# Nanobody replacements against a bacterial integrase DNA-binding domain

The binder, a 113-residue nanobody, covered a patch of β-strands and an adjoining helix on a bacterial integrase DNA-binding domain-containing protein. This surface combined exposed backbone, hydrophobic side chains and charges of both signs. All structures and effects on binding described here were computed by a predictive model, and none was measured in the laboratory.

Target sequence: MPRTVAPLTDTEIRKSKKQRLFDGGGLMLERLPSGARIWRLRYIRPSGARNRISLGAYPEVSLANARKRRDEVRALLRKGLELRRSSSPAVDGSE

Starting nanobody: DVQLQASGGGSVQAGGSLRLSCVASQNISVNDALGWYRQVPGSQRERVALIDIVKTTYAGSVEGRFTISRDNAKNSIYLQMNNLKPEDSAVYYCRAIMRGDYWGQGTQVTVSS

Computed backbone of the complex, before any changes:
């Protein structure tokens, strides 16, 4: 069952000290120990495994652009395209 | 902790080309965001290119001339720089936004007119 959260505002982002801020649809802004603030998109694969995608840093990636990127990833997921795993075997095929 | 080692900088005449490389000490995933930034002394670091799972984004001043790419098998990030201009002179830093946020040490690019 999807959770509903109140959408973020630019004012909340500028003023909040929270480690994680949530915009809905799996989009969050994470504050790292370095002070960097990173856009993440979380989703659950059909296998039940959680995935996390990095979509760049605030403020160079705006709230509006982070939302666009979220929607683009979600559209890919609706088309049934599986996002690539971090590892793949290399097989040398000689002719 | 991930270390990024940038190389490929140097001096070149205007109109020339350079290819920057950045090697990560740990595996790079398609879920990571990777970028190149540059800094002229006295200015803030500016984003040149960013690649993530959805799209590649370029600064307007380099679009059409620079190409970011990645080779996950070699844990490497590249920046092909064509038609270089004197205003492209800067220290170039690679960045990998993984679980943490990591930066390379920088490589100098100097373009003579």
């Amino acid at each position: 069952m999807p959770r509903t959260v109140a959408p973020l505002t630019d004012t909340e982002i500028r003023k909040s000290k929270k480690q994680r801020l949530f915009d809905g649809g799996g989009l969050m802004l994470e504050r790292l120990p370095s002070g960097a603030r990173i856009w993440r998109l979380r989703y659950i694969r059909p296998s039940g495994a959680r995935n996390r995608i990095s979509l760049g840093a605030y403020p160079e990636v705006s709230l509006a652009n982070a939302r666009k990127r979220r929607d683009e990833v979600r559209a890919l997921l609706r088309k049934g395209l599986e996002l690539r795993r971090s590892s793949s075997p290399a097989v040398d095929g000689s002719e | 902790d991930v270390q990024l080692q940038a190389s490929g900088g140097g001096s070149v005449q205007a109109g020339g080309s350079l290819r920057l490389s950045c090697v990560a000490s740990q595996n790079i995933s398609v879920n990571d965001a990777l970028g190149w930034y540059r800094q002229v002394p006295g200015s803030q670091r500016e984003r040149v290119a960013l690649i993530d799972i959805v799209k590649t984004t370029y600064a307007g001043s380099v679009e059409g001339r620079f190409t970011i790419s990645r080779d996950n098998a070699k844990n490497s990030i590249y920046l092909q720089m064509n038609n270089l201009k004197p205003e492209d002179s800067a220290v170039y830093y690679c960045r990998a936004i993984m679980r943490g946020d990591y930066w390379g040490q920088g490589t100098q690019v100097t373009v003579s007119s």

Residues are numbered sequentially along each chain, not by an antibody scheme. Every replacement was in the binder, and each mutant was built on and compared with the baseline, the best design up to that point.

## Serine 29 to threonine, arginine 99 to phenylalanine

The binder bearing Thr29 and Phe99 was predicted to engage the target about as tightly as the baseline, which was kept. CDR1 position 29 made no stable contact either way. In CDR3, Phe99 removed a positive charge near the target's Arg20 and Arg52 and preserved the backbone hydrogen bond to its Arg40. Binder Lys55, however, came near the like-charged target Lys68.

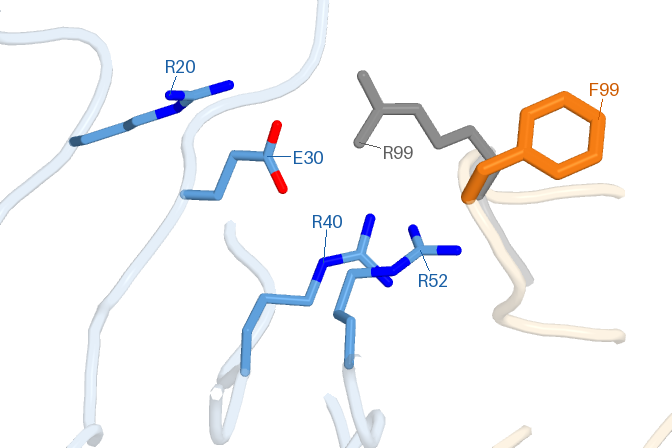
Arginine 99 to phenylalanine near target Arg20, Arg40 and Arg52, with the old side chain gray, the new one orange and target residues blue. The close-ups each come from a single predicted structure, whose polar contacts are dashed; a bond that most other predictions lack is treated as absent in the text.

## Aspartate 52 to tryptophan, lysine 55 to asparagine

The predicted effect of Trp52 and Asn55 on binding was a large reduction. In the baseline's CDR2, Asp52 formed a salt bridge with target Arg69, which Lys55 only grazed. The mutant could not be placed reliably, perhaps because tryptophan was too bulky there.

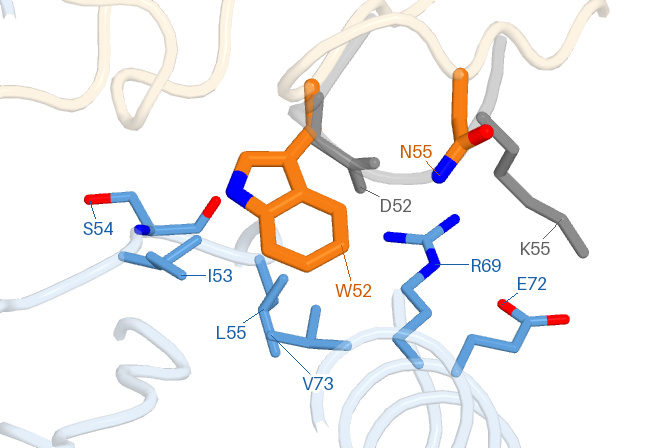
Aspartate 52 to tryptophan and lysine 55 to asparagine, overlaid on the baseline pose near target Leu55, Arg69 and Glu72.

## Isoleucine 53 to methionine, aspartate 101 to tyrosine

With Met53 and Tyr101, predicted binding came out much weaker. Binder Ile53 had rested against the target's own Ile53, while Asp101 in CDR3 brushed target Leu32, Ala36 and Ile38. No dependable complex emerged to show which replacement mattered.

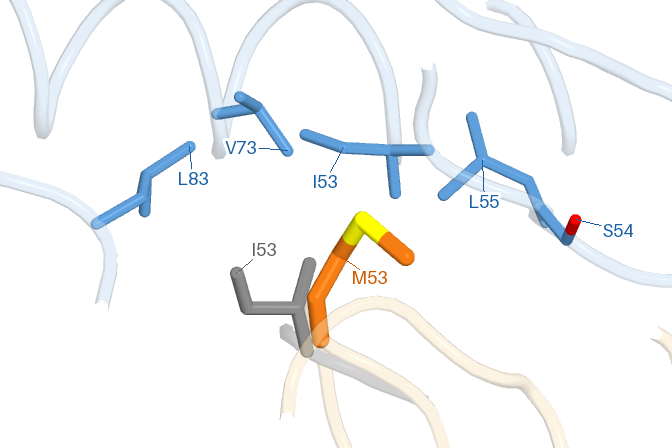
Isoleucine 53 to methionine, overlaid on the baseline pose near target Ile53, Val73 and Leu83.

## Asparagine 31 to tyrosine, methionine 98 to histidine

The binder bearing Tyr31 and His98 was expected to hold the target far less tightly. Asn31 had lain against target Ile53 and paired backbones with Ser54, and Met98's backbone had bonded to target Arg40. The mutant's placement was uncertain; the new rings may have crowded these close approaches.

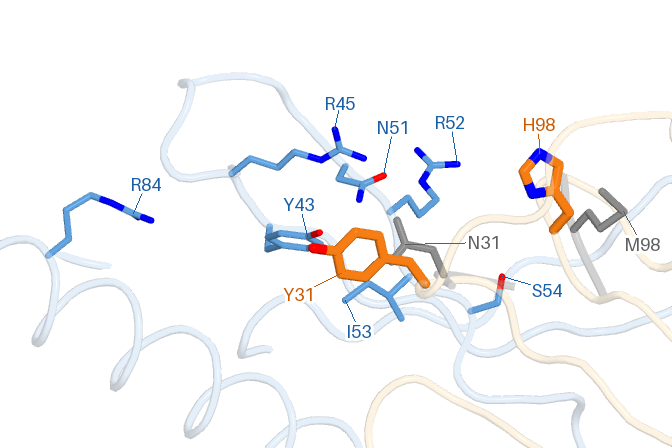
Asparagine 31 to tyrosine and methionine 98 to histidine near target Asn51, Ile53 and Ser54.

## Alanine 33 to tyrosine, valine 54 to alanine

The computed effect of Tyr33 and Ala54 was a large improvement, making this the baseline. In CDR1, Ala33 had reached only target Ser54, whereas tyrosine lay across Ser54, Leu55 and Gly56. Glycine leaves a strand exposed, which probably suited a flat ring. Ala54 gave up valine's packing against target Glu72 and Val73. Elsewhere, binder Lys55 gained a salt bridge to Glu72, Asp101 met target Ile38, and Thr57 lost its hydrogen bond to target Arg69.

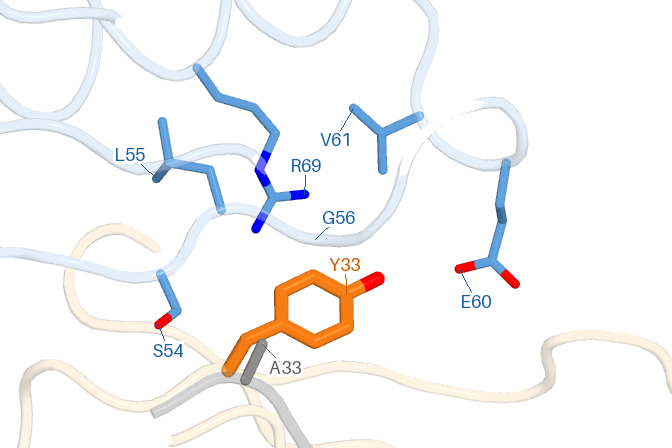
Alanine 33 to tyrosine beside target Ser54, Leu55 and Gly56.

## Tyrosine 33 to alanine, methionine 98 to leucine

With Ala33 and Leu98, modelled binding came out far weaker, and no reliable pose was found. Removing the ring from the target strand was a likely cause, although leucine might also have disturbed position 98's backbone bond to target Arg40.

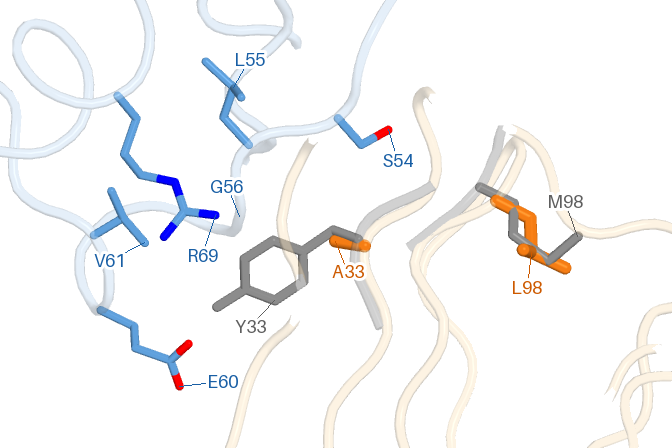
Tyrosine 33 to alanine and methionine 98 to leucine, overlaid on the baseline pose near target Ser54, Leu55 and Gly56.

## Serine 29 to threonine, leucine 50 to glutamine, aspartate 52 to phenylalanine, glycine 100 to leucine

The binder bearing these replacements was predicted to engage the target more tightly and became the baseline. Gln50 hydrogen-bonded to target Arg69, which leucine had only skimmed. Phe52 traded a salt bridge for packing against target Leu55 and Arg69; arginine's long chain and flat tip can support an aromatic ring. Thr29 and Leu100 made little or no contact. Binder Val30 and Asp101 also settled against target Leu83 and Ala36, respectively, while framework Arg47 approached the like-charged Arg69. No single replacement could be credited.

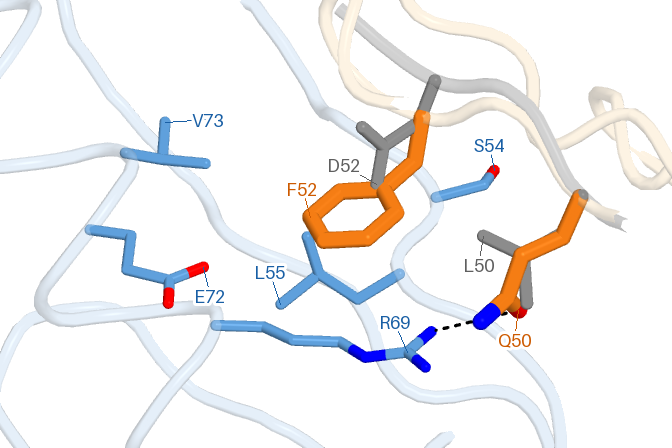
Aspartate 52 to phenylalanine and leucine 50 to glutamine near target Leu55 and Arg69, with the old binder overlaid on the new pose.

## Isoleucine 51 to leucine, arginine 99 to tryptophan

The expected effect of Leu51 and Trp99 on binding was a reduction. Neither residue at CDR2 position 51 had a lasting target contact, and Trp99 retained the backbone bond to target Arg40. Binder Asp101 left target Ala36, but the contacts otherwise explained little.

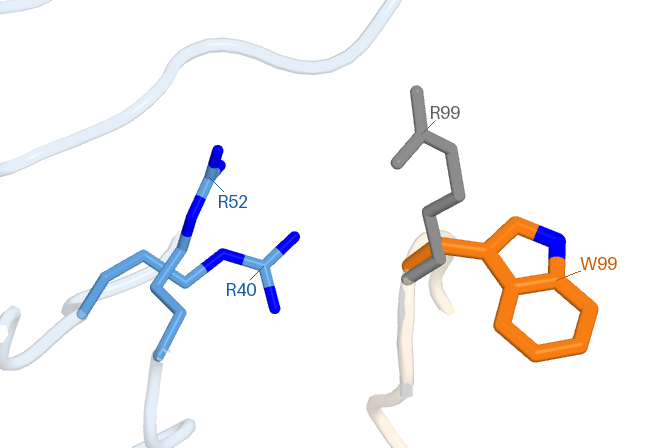
Arginine 99 to tryptophan near target Arg40 and Arg52.

## Valine 30 to isoleucine, tyrosine 33 to alanine, glutamine 50 to leucine, lysine 55 to arginine

With these replacements, predicted binding came out much weaker. The binder shifted, Ala33 covered only target Ser54, and Leu50 could not hydrogen-bond to target Arg69. Ile30 kept target Leu83 but lost Arg84. Arg55 formed a salt bridge with target Glu72, apparently too little to compensate.

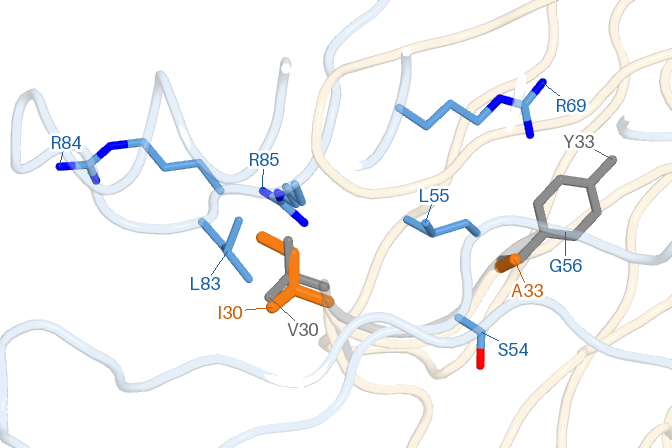
Tyrosine 33 to alanine and valine 30 to isoleucine near target Ser54, Gly56, Leu83 and Arg84.

## Tyrosine 33 to arginine, isoleucine 53 to alanine, lysine 55 to valine, arginine 95 to glutamate

This mutant was predicted to grip the target far less tightly, and it had no trustworthy pose. It lacked Tyr33's ring, Ile53's hydrophobic contact with target Ile53, Val73 and Leu83, and Lys55's contact with target Glu72. It also reversed the charge of CDR3's Arg95, the salt-bridge partner of target Glu60. Any of these could have contributed.

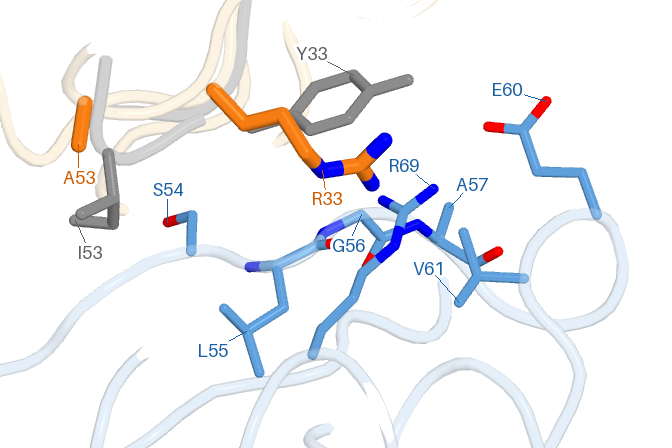
Tyrosine 33 to arginine and isoleucine 53 to alanine, overlaid on the baseline pose near target Leu55, Gly56 and Glu60.

## Lysine 55 to glycine, threonine 56 to alanine

The modelled effect of Gly55 and Ala56 on binding was an improvement, and both were carried forward. Lys55's packing against target Glu72 disappeared, and position 56 had no consistent contact before or after. The contacts did not explain the gain; glycine may have eased the CDR2 turn.

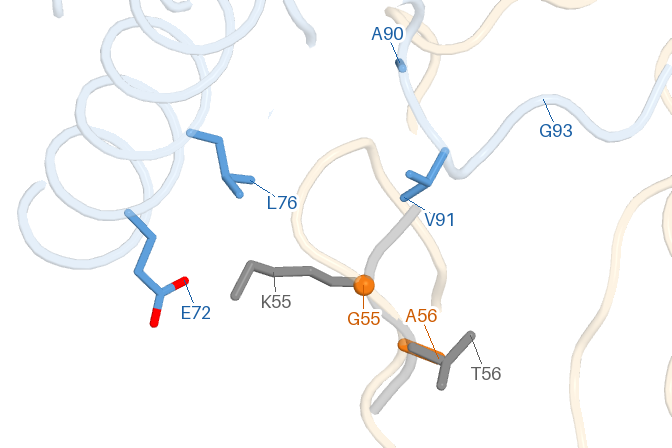
Lysine 55 to glycine and threonine 56 to alanine near target Glu72 and Leu76.

## Phenylalanine 52 to proline, isoleucine 97 to leucine

With Pro52 and Leu97, computed binding came out far weaker. Proline lost the packing against target Leu55 and Arg69, the likelier cause. In CDR3, Leu97 kept contact with target Ile38 and Gly56 and the backbone bond to Ser54, while its packing moved from Ser54 to Ala57. Binder Arg47 gained a salt bridge to target Glu60.

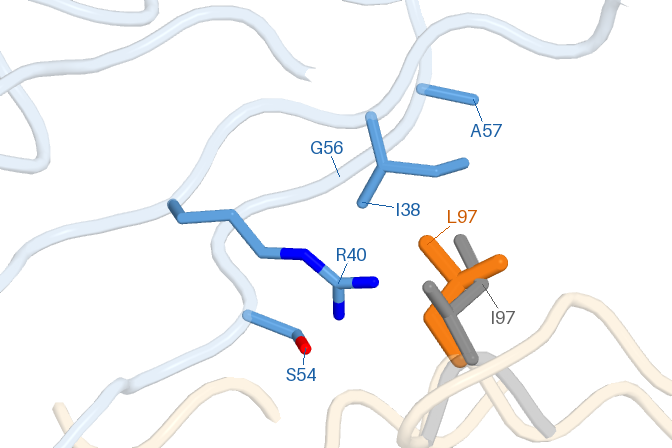
Isoleucine 97 to leucine among target Ile38, Ser54, Gly56 and Ala57.

## Tyrosine 33 to alanine, phenylalanine 52 to threonine

The binder bearing Ala33 and Thr52 was expected to engage the target much less tightly. Ala33 reached only target Ser54, and Thr52 only Leu55. The binder moved, losing the hydrogen bond from framework Tyr37 to target Glu60 and the contact between the two chains' Ile53 residues. The rings had probably helped seat it.

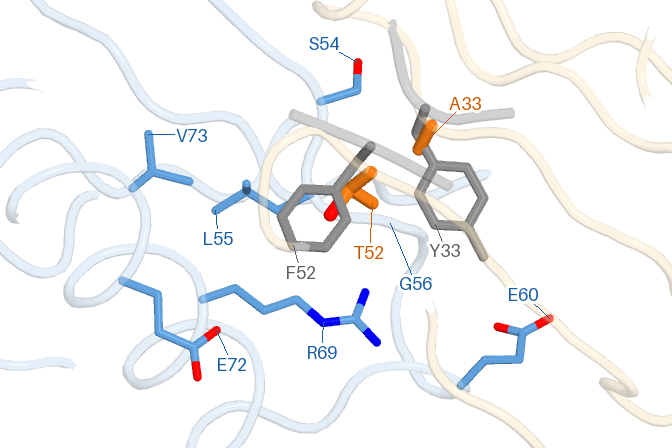
Tyrosine 33 to alanine and phenylalanine 52 to threonine near target Ser54, Leu55 and Arg69.

## Isoleucine 53 to lysine, aspartate 101 to tyrosine

The predicted effect of Lys53 and Tyr101 was a large reduction in binding, with no credible placement. Lysine would bring a charge toward the hydrophobic target Ile53 and Val73, and tyrosine would add bulk where Asp101 met target Ala36. As before, the two positions changed together and could not be separated.

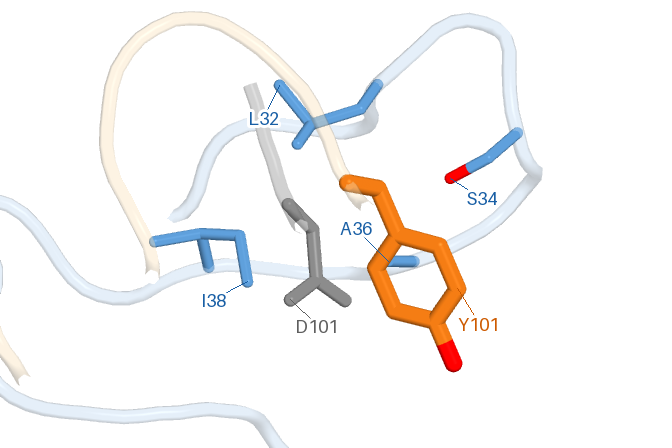
Aspartate 101 to tyrosine, overlaid on the baseline pose near target Leu32, Ala36 and Ile38.

## Phenylalanine 52 to isoleucine, arginine 95 to lysine

With Ile52 and Lys95, modelled binding came out much weaker, and the pose was unresolved. Both kept their broad chemistry, so shape may have mattered: isoleucine offers target Leu55 and Arg69 no flat face, and lysine offers target Glu60 no forked tip.

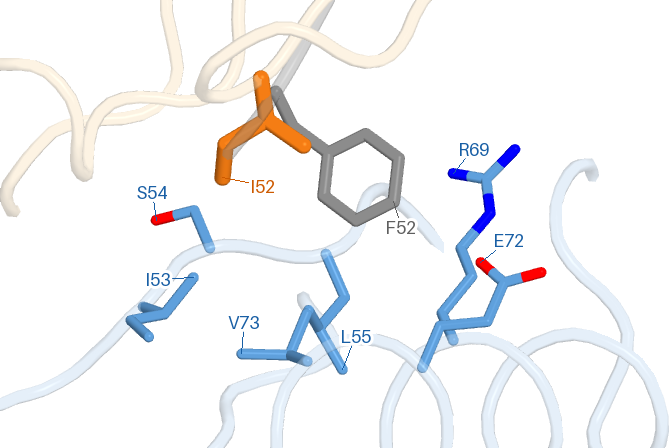
Phenylalanine 52 to isoleucine, overlaid on the baseline pose near target Leu55 and Arg69.

## Tyrosine 33 to aspartate, phenylalanine 52 to glycine, arginine 99 to valine, leucine 100 to isoleucine

This mutant was predicted to hold the target far less tightly and could not be positioned with confidence. Losing both rings around target Leu55 seemed the likeliest reason, since Arg99 had bonded through its backbone and Leu100 had only brushed target Leu32 and Pro33.

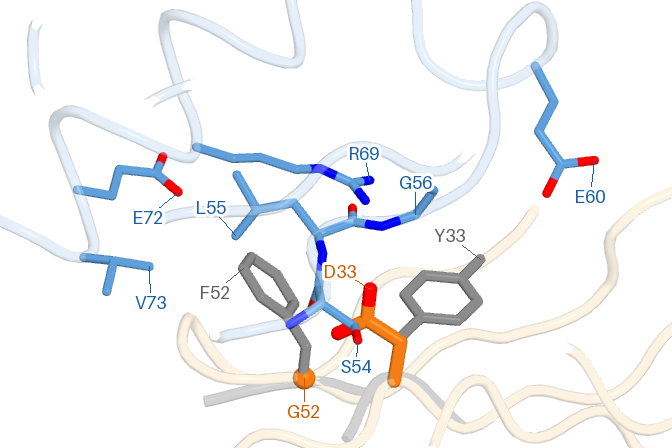
Tyrosine 33 to aspartate and phenylalanine 52 to glycine, overlaid on the baseline pose near target Leu55, Glu60 and Arg69.

## Phenylalanine 52 to tyrosine, aspartate 101 to glycine

The computed effect of Tyr52 and Gly101 on binding was a reduction. Tyrosine still packed against target Leu55 and Arg69. Gly101 lost target Ala36 and binder Ile97 lost target Gly56, suggesting a looser CDR3, though the added hydroxyl could also have been costly.

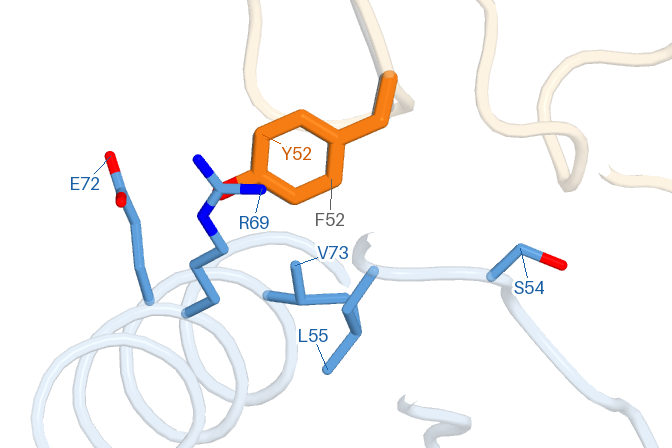
Phenylalanine 52 to tyrosine beside target Leu55 and Arg69.

## Glutamine 50 to aspartate, isoleucine 97 to leucine

With Asp50 and Leu97, predicted binding came out about equal to the baseline, which was kept. Asp50 turned the hydrogen bond with target Arg69 into a salt bridge, and Leu97 again packed against target Ile38, Gly56 and Ala57. Binder Thr57 gained a hydrogen bond to Arg69 while Tyr37 lost its bond to target Glu60, changes that may have cancelled.

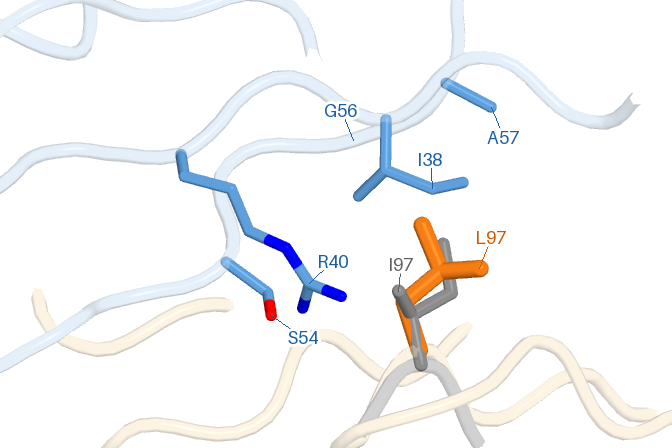
Isoleucine 97 to leucine beside target Ile38, Gly56 and Ala57.

## The final design

The best design overall was the mutant that introduced Gly55 and Ala56, and it also carried Thr29, Tyr33, Gln50, Phe52, Ala54 and Leu100. It was predicted to bind far more strongly than the starting nanobody, through a confidently modelled interface.

Final sequence: DVQLQASGGGSVQAGGSLRLSCVASQNITVNDYLGWYRQVPGSQRERVAQIFIAGATYAGSVEGRFTISRDNAKNSIYLQMNNLKPEDSAVYYCRAIMRLDYWGQGTQVTVSS

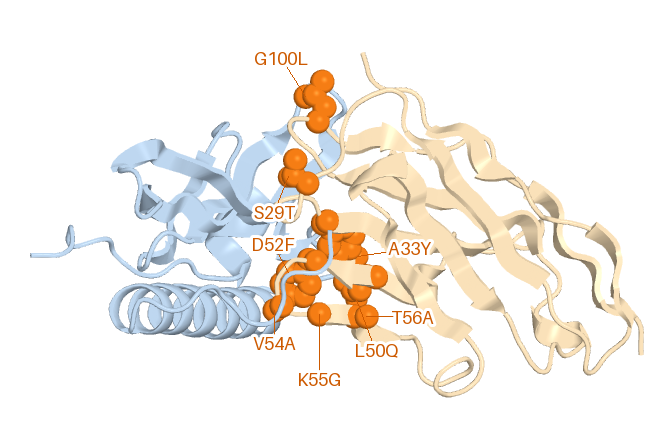
The final complex, with the target pale blue, the binder pale orange and side chains differing from the start as orange spheres.

## What this target wants from a binder

The predictions favored two aromatic rings around target Leu55: binder Tyr33 along the Ser54 to Gly56 strand, and Phe52 against Arg69. Glutamine or aspartate at binder position 50 gave Arg69 a polar partner, while Arg95 and Tyr37 held target Glu60. Hydrophobic side chains suited binder position 53, with isoleucine against target Ile53 and Val73, and position 97, with isoleucine or leucine against target Ile38 and Gly56.

The favored designs also kept backbone hydrogen bonds from binder positions 31 and 97 to target Ser54, and from 98 and 99 to target Arg40. Small residues sufficed at binder positions 54 to 56.

The predictions argued against removing either ring. They also disfavored mutants that altered Asn31, Ile53, Arg95, Met98 or Asp101, although those replacements always came with others and their individual costs remained uncertain.